Design review of an antibody Fv against an RnfC barrel sandwich hybrid domain

The target, an RnfC barrel sandwich hybrid domain-containing protein from Bacillota: MTNISLEPEVVYIAKSQHVGAPAIPVVSVGDHVSSGQLIGKIPENSLGAAIHASISGTVVEIGNSFIAVRRD

The starting Fv: VH: EVQLVESGGGVVQPGRSLRLSCAASGFTISKYSVHWVRQAPGRGLEWVAVIRPHSNSKHYVDSVKGRFTISRDNSKNTLYLQMNSLRAEDTAVYFCASGDYDDPGNLAYWGQGTLVTVSS VL: DIQMTQSPSSLSASVGDRVTITCRASQSISGQLNWYQQKPGKAPNLLIFAADFLQSGVPSRFSGSGSGTEFTLTISSLQPEDFAAYYCLQRLQPPRTFGQGTRLEIK

The predicted pose of the binder on its target:
């Protein structure tokens, strides 16, 4: 029987999930975040959606299109 | 009105200790990343340390690790930098800085600085 | 650690000039770069965050660009109050690192 993990160790959260500007990270690599915590904002007067951590963990990478969080 | 006011600078001999304070008003310091940044006379800016909201996780530039400790007292809305084993190269104006509403992890608001001189 | 290299280190210009200052990162920082202005004896003042977003209250003559390792700050029509030192800061990861600065002086 093959066991498949349904909860990956590292989650990649897209900075842009809809039409509009990518969110601006409000976290840095090494920060701990809680599930539901705001991690990316859209400046006033810009079209787009804020993004939030989907898991609790540590920010391990911030790329052009994503914020990566390692699960606790 | 957001204000950050540093204090505690002075002239000290190498090897001694000094504690800097940064009193915040107009916002709740525990909700933002708050930083220390220093500037040696006639030199550029050097980031020194951060303490983050919620987790209180801390990071330091390598040159101060083991000697400096960043902390905050939420009941006094005040950031601190404990500086031990001071060296001549620690001579600088020390600024505290914090994020703003739009970017809580940024260095948007700054104090006017306090001078630390480490001299024999 | 991520090294930030600014150019030029100093620049003379006249009121009304268009000025460009460049900052290069030793690795990609994914647009996580701020620009600061500092006048003598004063604290730095945030101009641009995340490469190209104008901080509230900053005049529209300031603009930023870049997304990987090369970033620019542009002042489209220099004003007397713009003569200052300018610094970039990578905000991707600790230790956060500043460029060495650019002094903008009146010609």
């Amino acid at each position: 029987m093959t066991n498949i993990s349904l909860e990956p160790e590292v989650v990649y959260i897209a900075k842009s999930q809809h039409v509009g500007a990518p969110a601006i990270p409000v976290v840095s690599v090494g920060d701990h975040v809680s599930s539901g915590q705001l991690i990316g904002k859209i400046p006033e007067n810009s079209l787009g959606a804020a993004i939030h951590a989907s898991i609790s963990g540590t920010v391990v990478e911030i790329g052009n299109s994503f914020i990566a969080v390692r699960r606790d | 009105e957001v204000q950050l006011v540093e204090s505690g600078g002075g002239v000290v001999q190498p090897g001694r200790s000094l504690r800097l304070s940064c009193a915040a008003s107009g916002f709740t310091i525990s909700k933002y990343s708050v930083h220390w940044v220093r500037q040696a006379p006639g030199r550029g800016l050097e980031w020194v340390a951060v303490i983050r909201p919620h987790s209180n996780s801390k990071h330091y530039v390598d040159s101060v690790k083991g000697r400096f400790t960043i902390s905050r007292d939420n009941s006094k809305n005040t950031l601190y930098l404990q500086m031990n084993s001071l060296r001549a190269e620690d001579t600088a104006v020390y600024f505290c800085a914090s994020g703003d509403y739009d970017d809580p992890g940024n260095l948007a608001y700054w104090g006017q600085g306090t001078l630390v001189t480490v001299s024999s | 650690d991520i090294q930030m290299t600014q150019s030029p280190s100093s620049l003379s210009a006249s009121v009304g000039d268009r000025v460009t200052i460049t900052c290069r990162a030793s690795q990609s920082i994914s647009g996580q770069l701020n620009w600061y202005q500092q006048k003598p004896g004063k604290a730095p003042n945030l101009l641009i965050f995340a490469a190209d977003f104008l901080q509230s209250g900053v005049p529209s003559r300031f603009s930023g660009s870049g997304s990987g390792t090369e970033f620019t700050l542009t002042i489209s029509s220099l004003q007397p109050e713009d003569f200052a030192a300018y610094y970039c800061l990578q905000r991707l990861q600790p230790p956060r690192t500043f460029g060495q600065g650019t002094r903008l002086e009146i010609k």

The site centres on target I24 to V29, a largely nonpolar loop segment, with D31, K41, P43, I62 and G63 around it. VL supplies most of the starting contacts, while VH reaches target V26, D31 and K41. Numbering is sequential along each chain. Every structure and binding effect here is a computer prediction, and none has been measured. Each mutant is built on and compared with the template, the best design up to that point.

1. VH D102→G with VL Q93→N is predicted to bind worse. In the template, D102 of CDR-H3 sits near the like charge of target E44, and Q93 of CDR-L3 rests against target V29. Glycine removes that repulsion but loosens the backbone, and asparagine has less reach. The mutant cannot be placed reliably on the target, so either cost is only an inference.

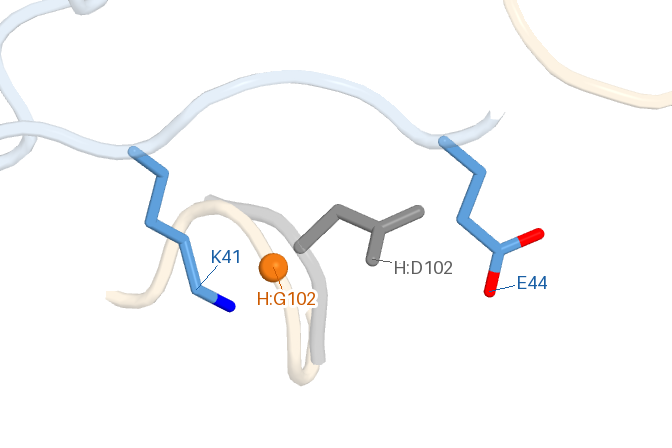
VH D102→G overlaid on the template's pose near target K41 and E44, with the old side chain gray, the new one orange and target residues blue. These views use one predicted model apiece and draw its polar contacts as dashes; the text counts only contacts that most of the models share.

2. With VL S30→H and VL Q32→I, both in CDR-L1, the modelled interface deteriorates. S30 hydrogen-bonds to the backbone of target I62 and touches G63, while Q32 lies against target P25 and I62. A ring in place of the small hydroxyl, or a branched side chain in place of flexible glutamine, may fit poorly. No dependable complex emerges to show which.

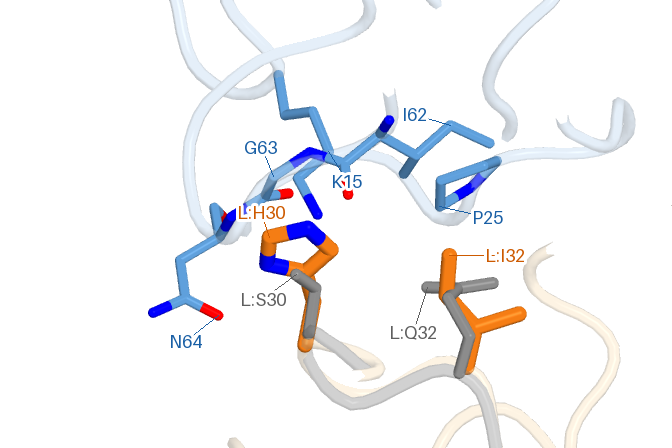
VL S30→H and Q32→I overlaid on the template's pose, with target K15, P25, I62, G63 and N64.

3. The pairing of VL S30→R and VL R91→N is predicted to be harmful. It again replaces the serine beside target I62, and it shortens a CDR-L3 residue that hydrogen-bonds to the target's P25 backbone and, through its own backbone, to target S28. Asparagine may be too short to keep the P25 bond, though the mutant's position is too uncertain to tell.

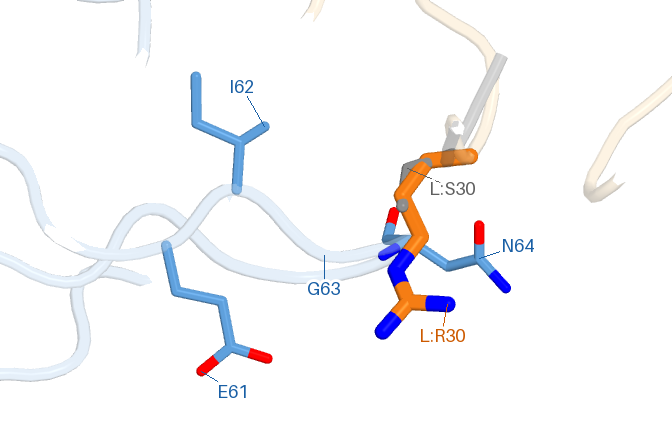
VL S30→R overlaid on the template's pose beside target E61 to N64.

4. VL Q32→R plus VL R96→P is also predicted to bind worse, and its placement is unresolved. Arginine brings a charge to where Q32 meets the nonpolar target residues P25 and I62. Proline cannot donate the hydrogen bond that R96 makes to target S28, and it may reshape CDR-L3.

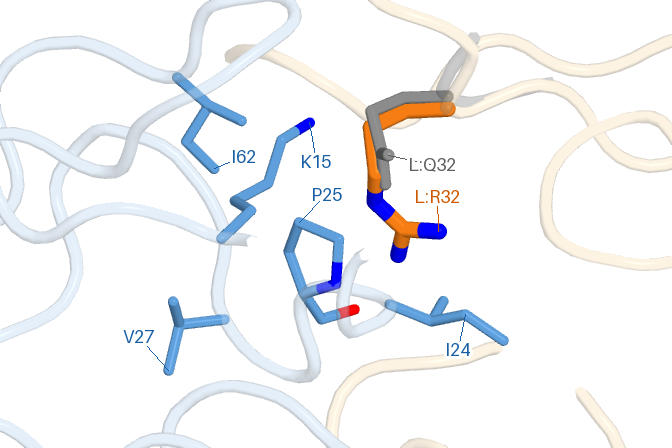
VL Q32→R overlaid on the template's pose, with target K15, I24, P25, V27 and I62.

5. The modelled interface deteriorates with VL S30→D and VL F53→I. Unlike serine, a charged aspartate cannot donate a hydrogen bond to a backbone carbonyl such as that of target I62. In CDR-L2, F53 covers target I24 and P43, and isoleucine keeps its nonpolar character without its flat face. With no trustworthy model of the complex, both explanations remain open.

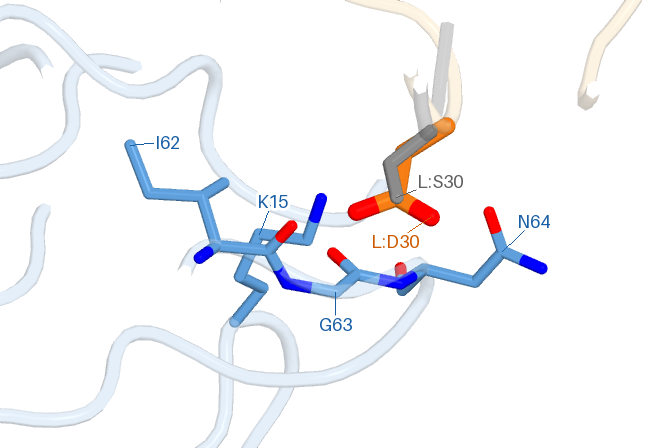
VL S30→D overlaid on the template's pose near target K15, I62, G63 and N64.

6. Together, VH Y101→R and VL F53→L are predicted to be harmful, and the Fv finds no settled position. Y101 bonds to target K41 through its backbone, which arginine could also do, but a positive side chain near that lysine may be unwelcome. Leucine, like isoleucine, takes the aromatic ring away from target I24 and P43.

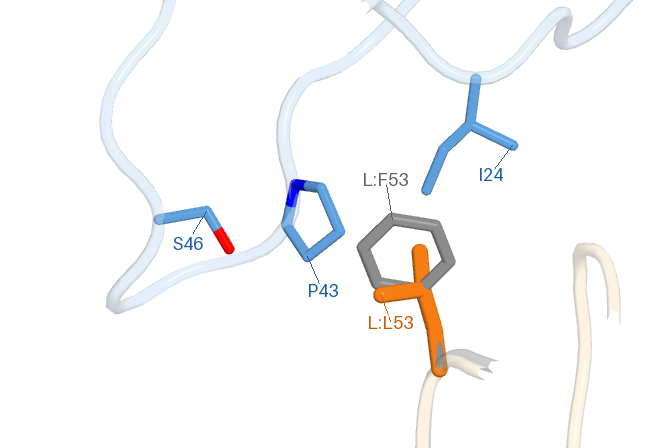
VL F53→L overlaid on the template's pose, with target I24, P43 and S46.

7. A mutant carrying VH P104→I and VL L92→T is predicted to bind worse. P104 nestles against target V26 and K41, and probably stiffens CDR-H3 in a way isoleucine cannot. L92 pairs its backbone with that of target V29 and leans on target I62, where threonine offers less nonpolar surface. The new contacts cannot be read with confidence.

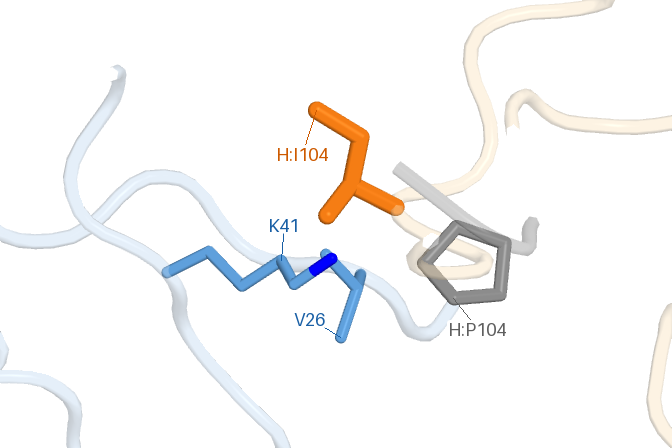
VH P104→I overlaid on the template's pose beside target V26 and K41.

8. VH R52→H combined with VL R91→T makes the modelled interface deteriorate. R52, in CDR-H2, forms the template's only salt bridge with the target, at D31, and histidine is shorter and mostly uncharged. Threonine likewise lacks the reach that takes R91 to the target's P25 backbone. Either loss could explain why the docking becomes uncertain.

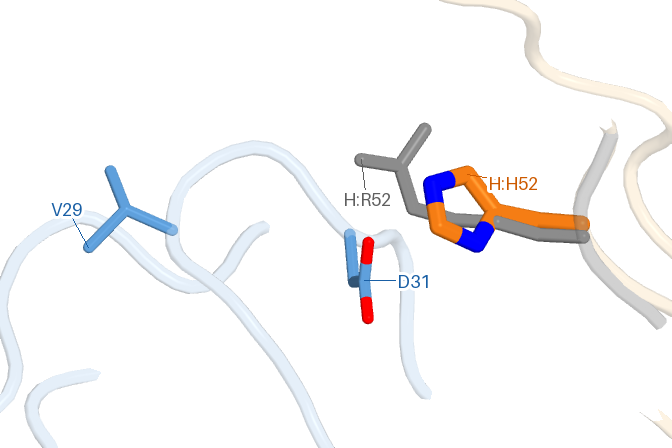
VH R52→H overlaid on the template's pose near target V29 and D31.

9. VH R52→H, this time with VH D102→Q, is predicted to be harmful and gives no well-defined complex. Glutamine removes the negative charge next to target E44, but any relief is not enough. Histidine's presence in two worse mutants suggests that the salt bridge to target D31 matters, although R52→H is not tested alone.

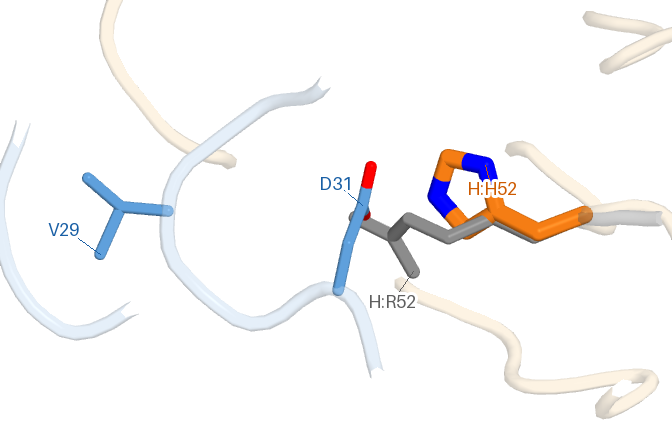
VH R52→H from this mutant overlaid on the template's pose, with target V29 and D31.

10. With VH P104→D and VL Q93→E, the Fv is predicted to bind worse. Both mutations put a carboxylate where the template touches a target valine, V26 and V29 respectively. Aspartate might pair with target K41, but desolvating the acids and losing the proline plausibly cost more. The model offers no reliable geometry for checking this.

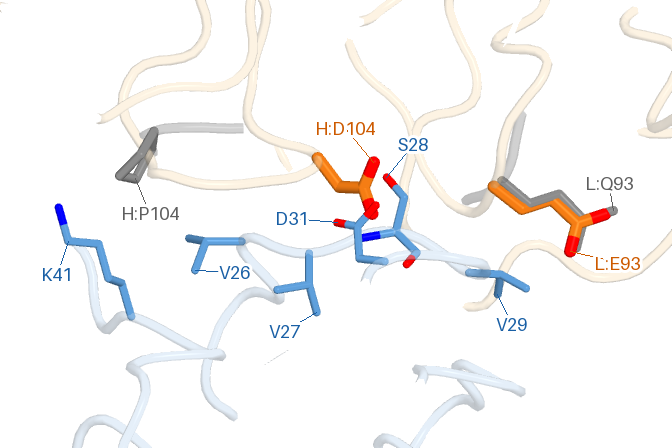
VH P104→D and VL Q93→E overlaid on the template's pose, with target V26 to V29, D31 and K41.

11. With VL G31→E and VL L92→Y, the modelled interface improves. G31 has no stable contact, whereas E31 forms a salt bridge with target K15. Y92 keeps the backbone pairing with target V29, lies against both V29 and I62, and adds a hydrogen bond to the I62 backbone. Tyrosine suits a spot where nonpolar side chains adjoin exposed backbone.

VL S30 shifts its hydrogen bond from target I62 to the G63 backbone, while the bonds from VL R91 to target P25 and from VL R96 to target S28 lapse. Both mutations add contacts, so neither takes sole credit, and both enter the template.

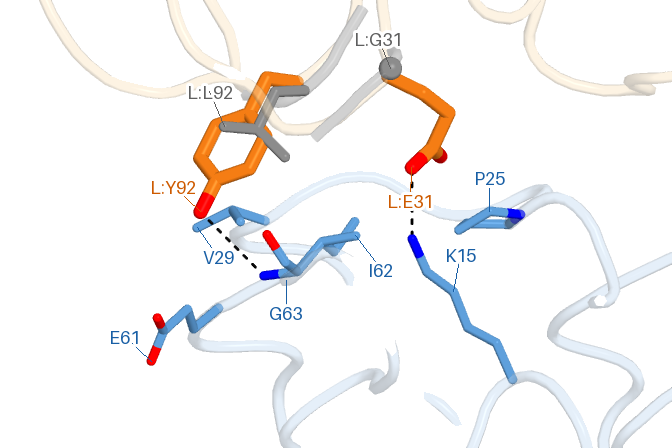
VL L92→Y and G31→E, with target K15, P25, V29, E61, I62 and G63.

12. VH D102→T with VL R91→W is predicted to bind far worse. D102 in this template hydrogen-bonds to the backbone of target E44 despite their like charges, whereas T102 only grazes target V26 and K41. W91 retains the backbone bond to target S28 but loses arginine's other bonds, to S28 and the V27 backbone. VL A50 also leaves target I24. These losses apparently outweigh a new salt bridge from VH D103 to target K41 and a new hydrogen bond from VL Q32 to target V27.

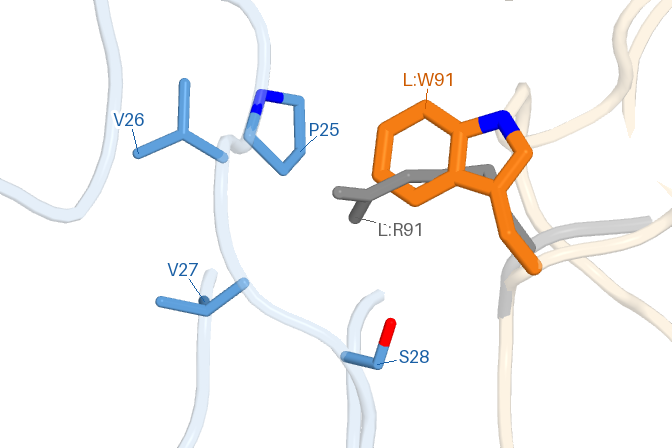
VL R91→W beside target P25, V26, V27 and S28.

13. Under VL F53→I and VL Y92→S, the modelled interface deteriorates sharply, leaving no credible arrangement. Two rings go at once, one over target I24 and P43 and one over target V29 and I62. Serine has a hydroxyl, but is probably too short to reproduce tyrosine's packing or its bond to the I62 backbone.

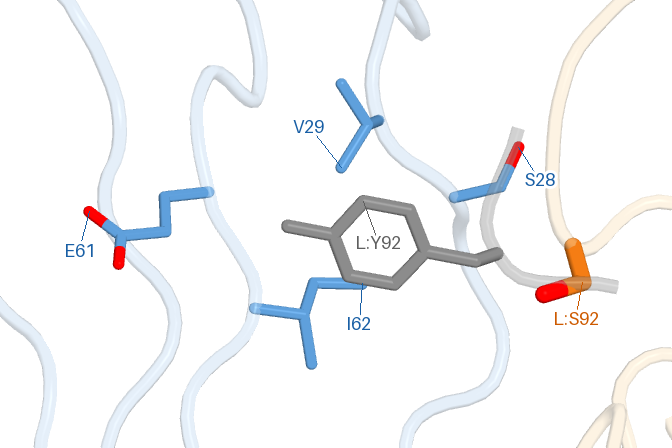
VL Y92→S, with target S28, V29, E61 and I62.

14. VH D102→E with VL Q93→R is predicted to be harmless, leaving binding about the same. E102 trades the hydrogen bond to the target's E44 backbone for a salt bridge with target K41, and still sits near E44's charge. R93 contacts target V29 as glutamine does, presumably through its long aliphatic stem. The trade may simply break even, and neither mutation is kept.

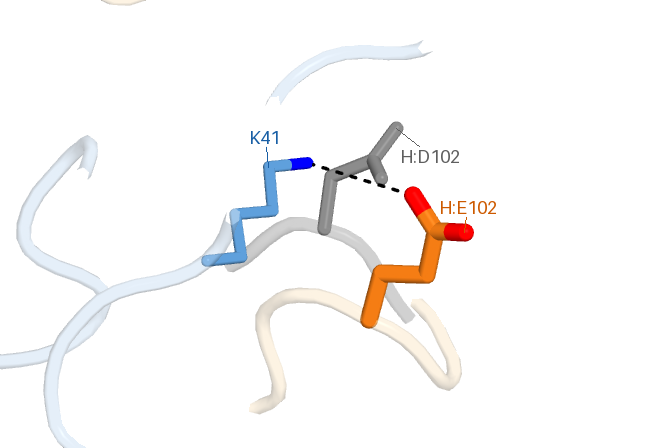
VH D102→E near target K41, with the template overlaid on the mutant's pose.

15. The combination of VH G105→P and VL P94→A is predicted to be helpful. G105 makes no lasting contact, but P105 sets its ring against target V26 and V27 and may also stiffen CDR-H3. Nearby, VH D103 gains packing and a salt bridge with target K41, and VL R91 recovers its bond to the target's P25 backbone. Position 94 only brushes target V29 before and after. The contacts point to P105, without isolating it, and both mutations are carried forward.

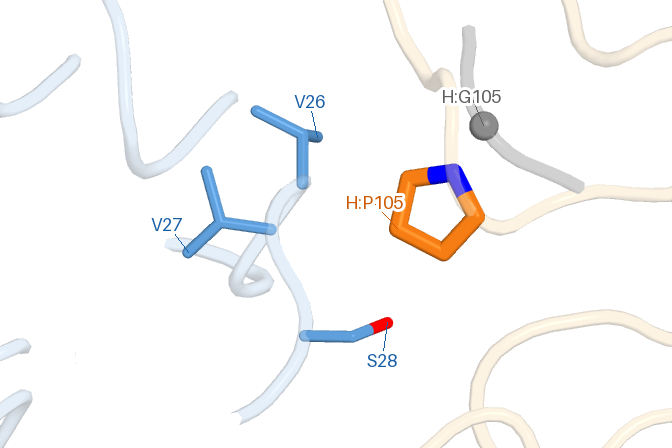
VH G105→P beside target V26, V27 and S28.

16. VL F53→K with VL Y92→L is predicted to bind far worse, and its orientation on the target is doubtful. Lysine puts a charge over the nonpolar target residues I24 and P43. Leucine, the starting residue at 92, gives up tyrosine's broader cover of target V29 and I62 and its hydroxyl. Since leucine is compatible with the starting complex, the lysine is a likely contributor.

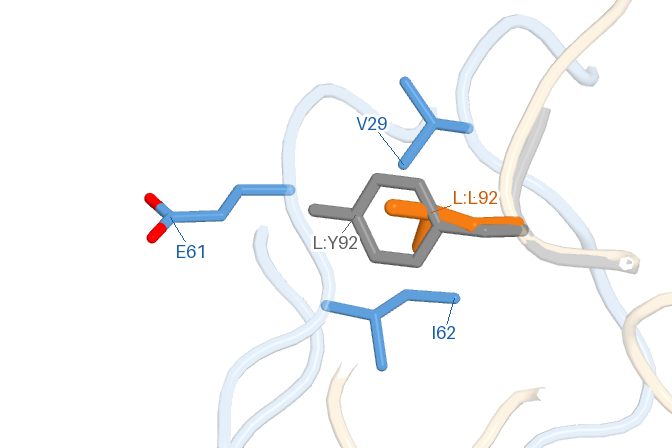
VL Y92→L overlaid on the template's pose, with target V29, E61 and I62.

17. VL F53→Y and VL R96→Y give a mutant that is predicted to bind better. Y53 keeps an aromatic face on target I24 and P43, with no new contact to explain a gain. R96 by now has only a marginal contact with target S28, whereas Y96 both hydrogen-bonds to it and lies against it. That makes Y96 the likelier source of the improvement, though the two are only tested together. Both are kept.

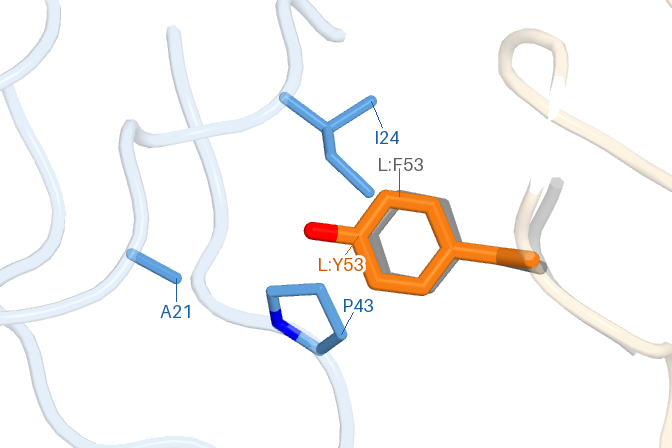
VL F53→Y, with target A21, I24 and P43.

Mutant 17 is the best design overall. It carries VH G105→P and VL G31→E, F53→Y, L92→Y, P94→A and R96→Y. Its interface is modelled with confidence, and it is predicted to bind far better than the starting Fv.

Its sequence: VH: EVQLVESGGGVVQPGRSLRLSCAASGFTISKYSVHWVRQAPGRGLEWVAVIRPHSNSKHYVDSVKGRFTISRDNSKNTLYLQMNSLRAEDTAVYFCASGDYDDPPNLAYWGQGTLVTVSS VL: DIQMTQSPSSLSASVGDRVTITCRASQSISEQLNWYQQKPGKAPNLLIFAADYLQSGVPSRFSGSGSGTEFTLTISSLQPEDFAAYYCLQRYQAPYTFGQGTRLEIK

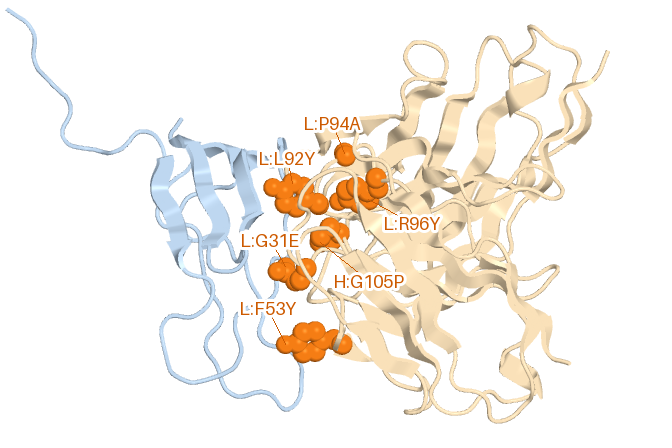
The whole final complex, with the target pale blue, the Fv pale orange and side chains that differ from the start as orange spheres.

For this target, the predictions favor covering the I24 to V29 loop with rings. That means an aromatic at VL 53 over target I24 and P43, prolines at VH 104 and 105 along target V26 and V27, and tyrosines at VL 92 for target V29 and I62 and at VL 96 for target S28. Around this core they favor complementary charges: VL E31 for target K15, VH D103 for target K41 and VH R52 for target D31. The target's exposed backbone is served by the long reach of VL R91 and the small hydroxyl of VL S30, and VL Q32 rests against target P25.

The predictions disfavor aliphatic or charged residues at VL 53, smaller residues at VL 92, and replacement of VL S30, VL Q32, VL R91, VH R52 or VH P104. Every mutant that removes the acid at VH 102 also fares worse, despite its closeness to target E44. All the mutations come in pairs, so these preferences are inferred from recurring patterns and modelled contacts.